Designing a minibinder against the ribosomal silencing factor RsfS from Gleimia

The binder covered a surface of RsfS made of several strands, the loops beside them and a helical segment near the C-terminus. This surface combined exposed aromatic and aliphatic side chains with a number of charged ones.

Target sequence: MAISAQAREILDIAVAASEAKLGINPVALEVTDRMPFTDVFLVVSAESPRQVNAIANEIVDELIKHGHKRAKMEGKDEASWILVDCRDVIVHVMLDEKREFYALERLWADAPEVPIEVTPR

Starting binder, 68 residues: MKKNKTKEEKKMLEVELLEELRELIVKAINRRIAEASKGDIKEIAKLKKSMPKFKADVNEKMKKILKR

Predicted structure:
Amino acid sequence: MAISAQAREILDIAVAASEAKLGINPVALEVTDRMPFTDVFLVVSAESPRQVNAIANEIVDELIKHGHKRAKMEGKDEASWILVDCRDVIVHVMLDEKREFYALERLWADAPEVPIEVTPR
Amino acid sequence: MKKNKTKEEKKMLEVELLEELRELIVKAINRRIAEASKGDIKEIAKLKKSMPKFKADVNEKMKKILKR
């Protein structure tokens, strides 16, 4: 199933922003059929709370620069898991240890992955 | 050498992650509702209708994990 052009744009901006702050193992899941309030979960890990904050802030900053001014953060105070609500895309920025990502993936084990471009290293 | 989490430790981690997921999503959607009340009655109704189902789905997943 294809995601909307708007979701694709938001996703691509968020992935690029995450890469700029060295986000780890970004994975995008199409969740359109599983919940009515978003289309994509993007999950990204970080090695420290400082990096969690850096990735989340960069995502919001880049979205605003590209005209997506409705992006909002939840969970910022603890910085172990920050949710960035970008409407058609929800980004989960998590400490790698908390991201035991298999729990989130098991919730949506049959959700299709959405292709994303990551910078080769 | 003893890096393996026990079955019970894995279950508790998964439940904790689901509880935090529920909390974060509920906060985000409640913010959307508050902001949308300024002009979009249809969006508010859609979000309010979807929230109980989302919570029930997460709660059911947690119950299944605890029964494993």
């Amino acid at each position: 199933m294809a995601i909307s052009a708007q979701a694709r744009e938001i996703l691509d901006i968020a992935v690029a922003a995450s890469e700029a702050k060295l986000g780890i193992n970004p994975v995008a899941l199409e969740v359109t059929d599983r919940m009515p309030f978003t289309d994509v979960f993007l999950v990204v890990s970080a090695e420290s709370p400082r990096q969690v904050n850096a990735i989340a802030n960069e995502i919001v900053d880049e979205l605003i620069k590209h005209g997506h001014k409705r992006a909002k953060m939840e969970g910022k105070d603890e910085a172990s898991w920050i949710l960035v609500d970008c409407r058609d895309v929800i980004v989960h920025v998590m400490l790698d240890e908390k991201r035991e990502f298999y729990a989130l993936e098991r919730l949506w084990a049959d959700a299709p992955e959405v292709p994303i471009e990551v910078t080769p290293r | 050498m003893k890096k393996n989490k026990t079955k019970e430790e894995k279950k508790m981690l998964e439940v904790e992650l689901l509880e935090e997921l529920r909390e974060l999503i509920v906060k985000a959607i409640n913010r959307r509702i508050a902001e949308a009340s300024k002009g979009d009655i249809k969006e508010i109704a859609k979000l309010k209708k979807s929230m109980p189902k989302f919570k029930a789905d997460v709660n059911e997943k947690m119950k299944k994990i605890l029964k494993r």

All structures and outcomes here came from computational prediction, so real binding may differ. The binder's first helix lay across the target's strands, around W81 and L83, while its second helix reached the target's M35, P36, F37 and L107. Each design was compared with the parent sequence, meaning the best one found up to that point.

The first design combined E20M, I25V and R31D. Binder E20 had packed on target W81 and formed a salt bridge with K98, and binder I25 had rested on target F37, F41, L83 and I90. Binder R31 had lain against target K72, hydrogen-bonded to the M73 backbone and paired with E74. The modelled interaction got much weaker. The methionine kept only W81 and the valine only F37, while the aspartate paired with K72 but put its negative charge near E74. Any of these changes could have contributed.

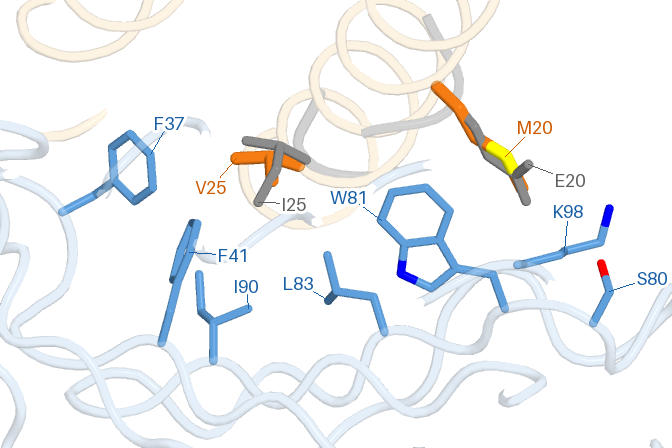
I25V and E20M near target F37, W81, L83 and K98, with old side chains gray, new ones orange and target residues blue. Here and below, any dashes link polar atoms that lie close in one sampled model; the description keeps to bonds found in a majority of the models.

Next came R32K alone. The binder's arginine had packed on target F37 and R87, hydrogen-bonded to both of their backbones and formed a salt bridge with D85. This substitution was computed to be unfavorable. Lysine retained the salt bridge and the F37 packing but lost the backbone bonds, and nearby contacts shifted. Positive charge was apparently not enough, probably because arginine's broad guanidinium group can donate hydrogen bonds in several directions at once.

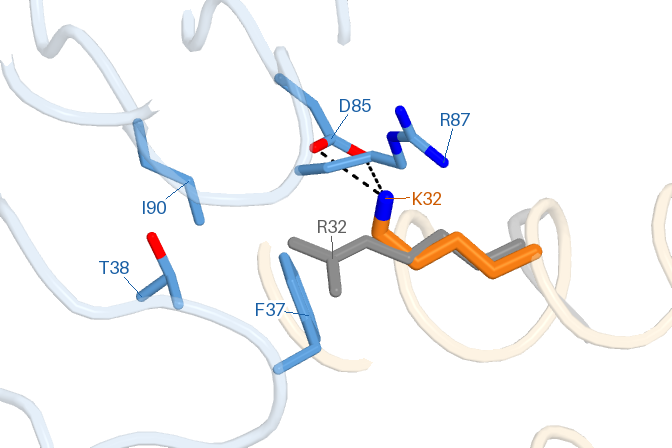
R32K beside target F37, D85 and R87.

K27H, I29A, S50Y and F54W were tried together. Originally, binder K27 touched target E74, binder I29 touched target F37, binder S50 touched target P36, and binder F54 lay on target M35 and F37. The modelled interaction was essentially unchanged. Alanine still reached F37, tryptophan settled on M35 and P36, and the histidine and tyrosine only grazed the target. These positions seemed tolerant, although gains and losses may have cancelled.

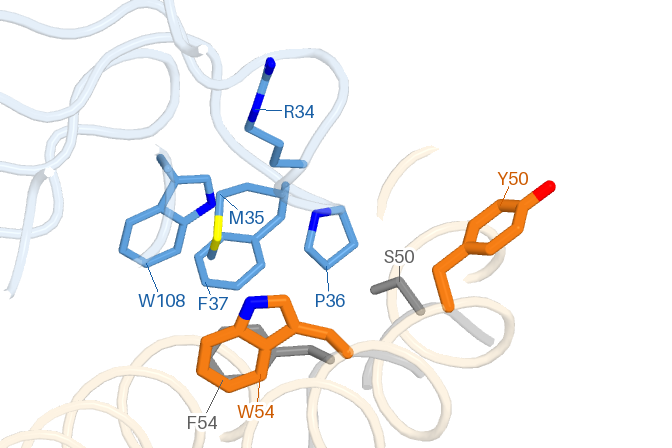
F54W and S50Y near target M35, P36 and F37.

R31L replaced only the binder arginine that engaged target K72, M73 and E74. The result was a much weaker modelled interaction. Leucine still packed on K72, but it could supply neither the backbone hydrogen bond nor the salt bridge. Those polar contacts, which the earlier aspartate also lacked, were probably what made arginine valuable here.

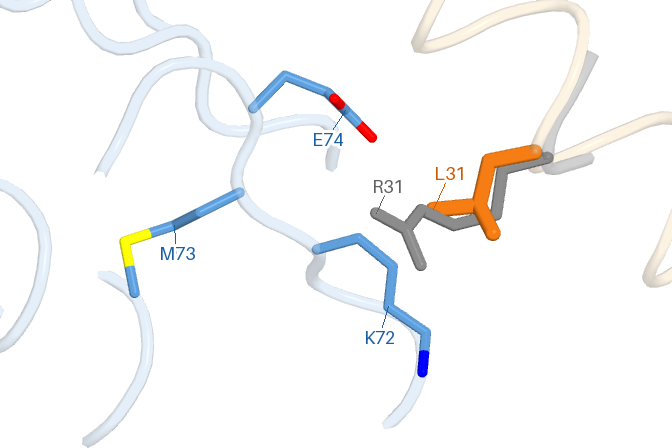
R31L beside target K72, M73 and E74.

Another design carried E14Y, L17Q, E20S and F54K. Binder E14 had touched target A103 and paired with R106, binder L17 and E20 had both packed on target W81, and binder F54 had covered target M35 and F37. The set was computed to be strongly unfavorable. No reliable binding pose emerged, so the new contacts could not be read. Removing two acidic side chains and two hydrophobic ones may have been too much at once.

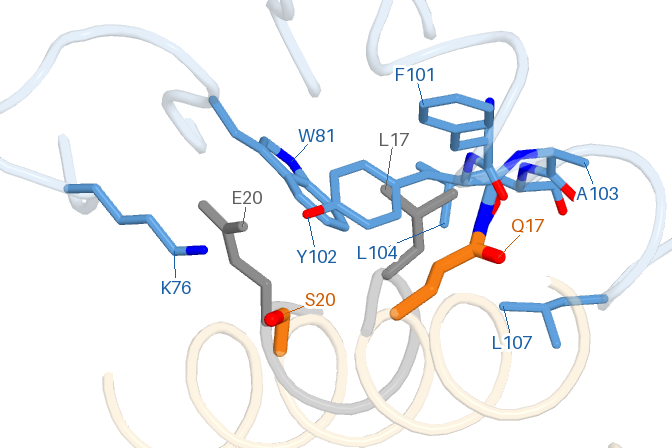
L17Q and E20S near target W81, F101 and Y102.

E20Q, S50G, D57M and K61E followed. Binder E20 had contacted target W81 and K98, binder S50 had sat on target P36, and binder D57 had no stable partner. Binder K61 had packed on target L107 and bonded to its backbone. The modelled interaction got stronger, and this became the parent sequence. Glutamine kept W81 and hydrogen-bonded to K98, so a salt bridge there was dispensable in this setting. Methionine reached target W108, glutamate stayed on L107, and glycine only brushed P36 and F37, while binder L47 and M51 now packed on F37. The added hydrophobic contact may have helped, though no substitution was tested separately.

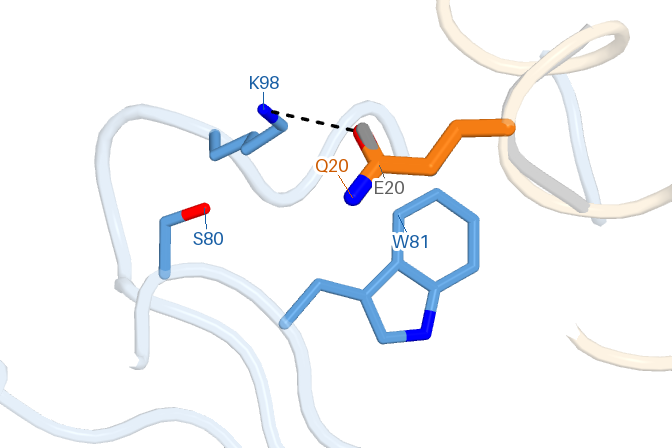
E20Q with target S80, W81 and K98.

L17N was then made in the new parent, where the binder's leucine lay against target W81 and K98. It was computed to be favorable and was carried forward. Asparagine kept W81, added packing on Y102, and hydrogen-bonded to both the side chain and the backbone of K98. A short amide likely suited this spot by satisfying polar groups that leucine could only cover. The earlier glutamine came with other substitutions, so it offered no clean comparison.

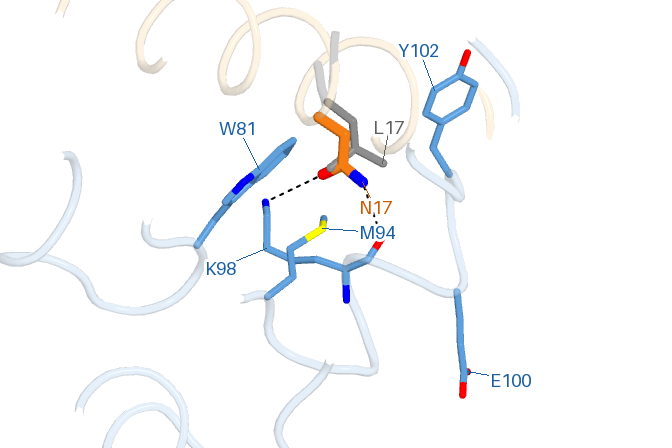
L17N among target W81, K98 and Y102.

The next design brought together I25N, R32I and L47M. Binder I25 had packed on target F37, L83 and I90, binder R32 had bonded to target F37, D85 and R87, and binder L47 had touched target F37. The modelled interaction weakened sharply, and the binder could not be placed with confidence. Putting an amide on a hydrophobic patch and removing arginine's hydrogen bonds were both plausible causes.

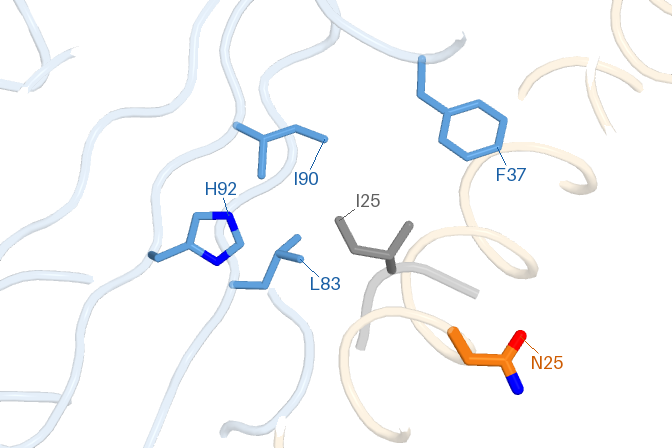
I25N, overlaid on the parent's pose, near target F37, L83 and I90.

R32Y changed just the binder arginine that bridged target D85 and the backbones of F37 and R87. On its own, it was computed to be highly unfavorable, with no dependable pose. Tyrosine has neither the charge nor the multiple hydrogen bond donors of arginine, which may explain why it fared worse than lysine had in the starting sequence.

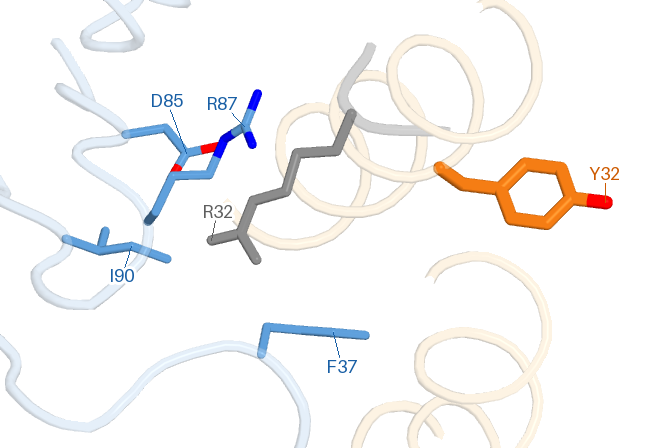
R32Y, overlaid on the parent's pose, near target F37, D85 and R87.

With I25M, the substitution fell on the binder isoleucine that rested on target F37, L83 and I90. The modelled interaction stayed about level, and the parent was retained. Methionine kept those partners and reached F41, while contacts elsewhere were both gained and lost. The patch appeared to accept another sizeable hydrophobic residue without rewarding it.

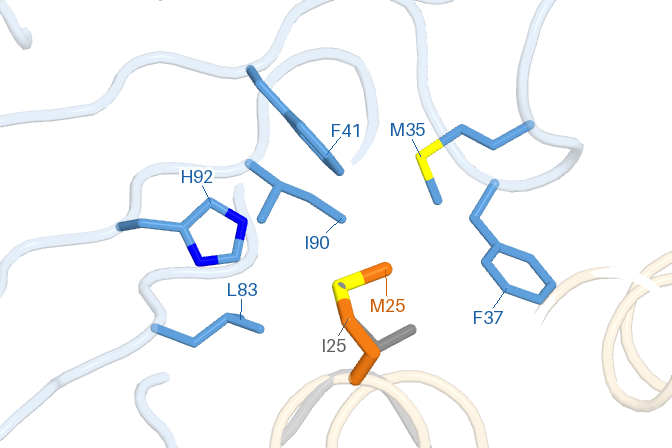
I25M against target F37, F41, L83 and I90.

L21Y, K49E and F54V were introduced as a group. Binder L21 had packed on target W81, L104 and W108, binder K49 had no lasting contact, and binder F54 lay on target M35 and F37. A stronger modelled interaction made this the new parent sequence. Tyrosine kept W81 and L104 and, in place of W108, reached F41, H92 and L107. Glutamate touched P36, and valine preserved the phenylalanine's partners. Fuller packing by the tyrosine ring was an attractive explanation, but its share of the gain was not isolated.

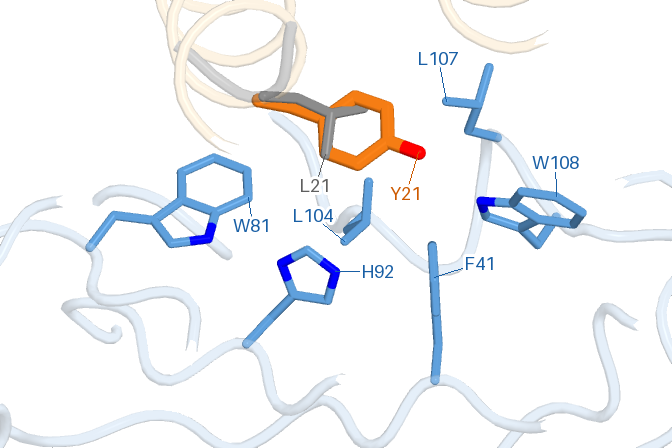
L21Y among target F41, W81, H92, L104 and L107.

K27A shortened the binder lysine that leaned on target E74. The computed effect was roughly neutral, so the parent stayed. Alanine still touched E74, suggesting, as the earlier histidine had, that the lysine's charge contributed little.

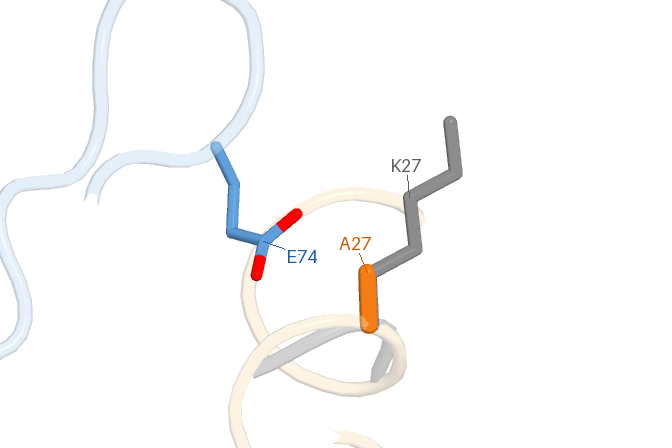
K27A next to target E74.

A further design contained L24Y, A28R, K53E and M57L. Binder L24 had packed on target E74, W81 and L83, and binder A28 on target L83. Binder K53 had just grazed target R34, and binder M57 had touched target R34, L107 and W108. The combination was computed to be very unfavorable and yielded no trustworthy pose. Larger side chains at 24 and 28 may have crowded the helix off the strands, but the other substitutions could not be excluded.

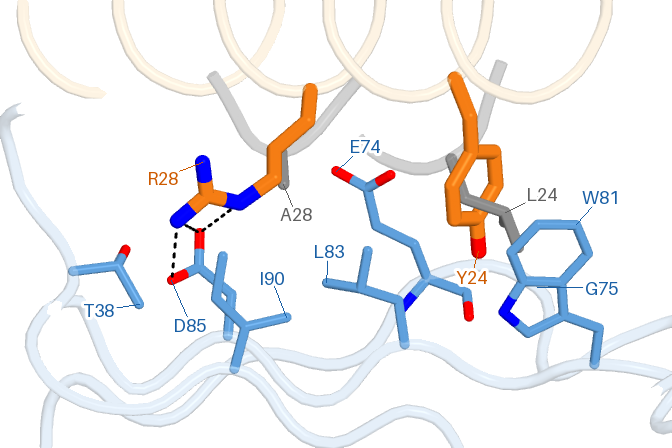
A28R and L24Y near target E74, W81, L83 and D85.

L24W, A28G and K53I revisited the two binder residues on target L83 and the one skimming target R34. Here the modelled interaction became far weaker. Tryptophan kept leucine's partners and added G75, glycine lost L83, and isoleucine packed on M35 and P36. Farther along the helix, binder N17 lost its packing and backbone bond with target K98. The bulky ring may have shifted the helix, and glycine, which favors helices poorly, may have loosened it.

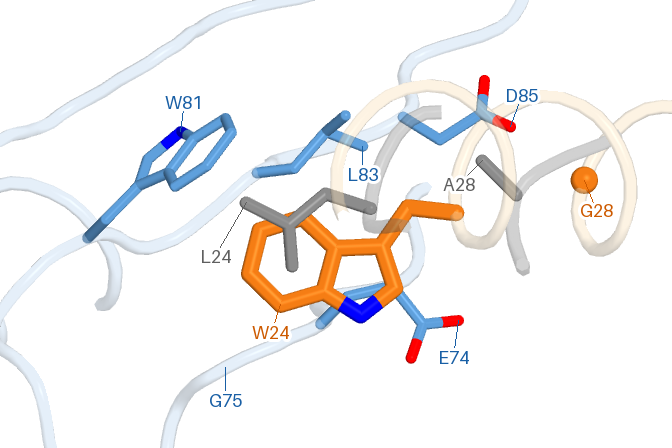
L24W and A28G near target E74, G75, W81 and L83.

R68Q altered the binder's terminal arginine, which sat near the similarly charged target R106. It made no appreciable difference to the modelled interaction and was not kept. Glutamine had no consistent contact, so any repulsion at this chain end had probably been minor.

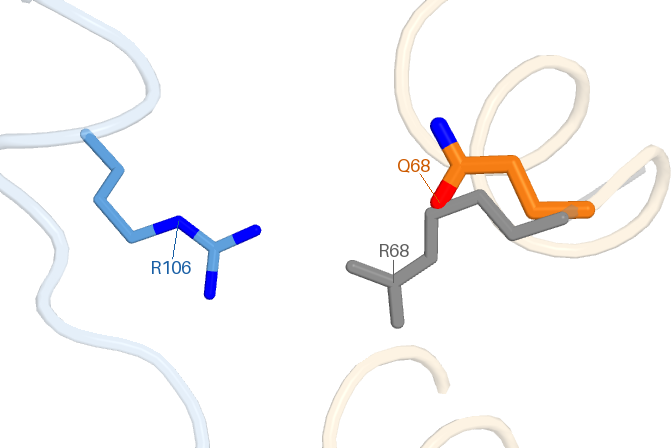
R68Q near target R106.

Y21S, L24Y and R32N were also combined. Binder Y21 had nestled among target F41, W81, H92, L104 and L107, binder L24 had lain on target E74, W81 and L83, and binder R32 had bonded to target F37, D85 and R87. The modelled interaction got substantially weaker, leaving no credible pose. Losing the arginine might have sufficed, given R32Y, and the design also removed a well-packed ring and enlarged position 24.

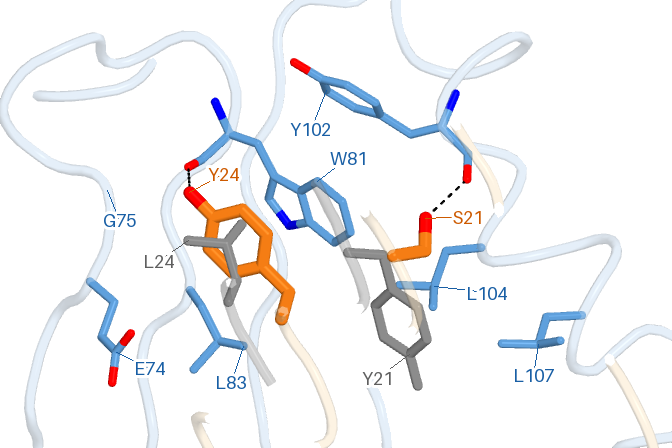
Y21S and L24Y near target W81, L83, L104 and L107.

The best design overall therefore carried L17N, E20Q, L21Y, K49E, S50G, F54V, D57M and K61E. Its modelled interaction was far stronger than that of the starting binder, and its interface was predicted with confidence.

Final sequence: MKKNKTKEEKKMLEVENLEQYRELIVKAINRRIAEASKGDIKEIAKLKEGMPKVKAMVNEEMKKILKR

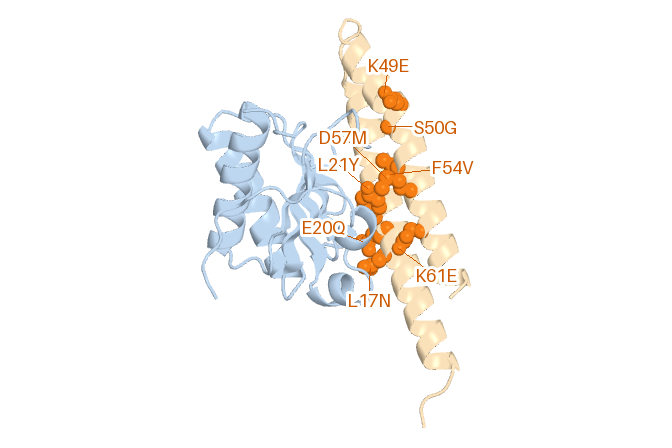
The whole final complex, with the target pale blue, the binder pale orange and side chains that differ from the start as orange spheres.

On this target, the predictions favored a helix with a hydrophobic middle and specific polar contacts at either end. The clearest preferences were for arginine at binder 31, engaging target E74 and the M73 backbone, and at binder 32, engaging target D85 and the F37 and R87 backbones. Toward the other end, asparagine at binder 17 was favored over leucine beside target K98, which the glutamine at binder 20 also bonded to.

Between them, the best design placed tyrosine at binder 21 and leucine at 24 around target W81, with isoleucine at 25 and alanine at 28 on target L83. Methionine served equally well at 25. On the second helix, binder V54 and M57 covered target M35, F37, L107 and W108, though their individual value remained untested. Binder 27 and 68 tolerated substitution.

Above all, the predictions argued against replacing either arginine at 31 and 32, even with lysine at 32. More tentatively, since the evidence came from combined substitutions, they disfavored aromatic bulk at 24, smaller or polar residues at 21 and 25, and arginine or glycine at 28.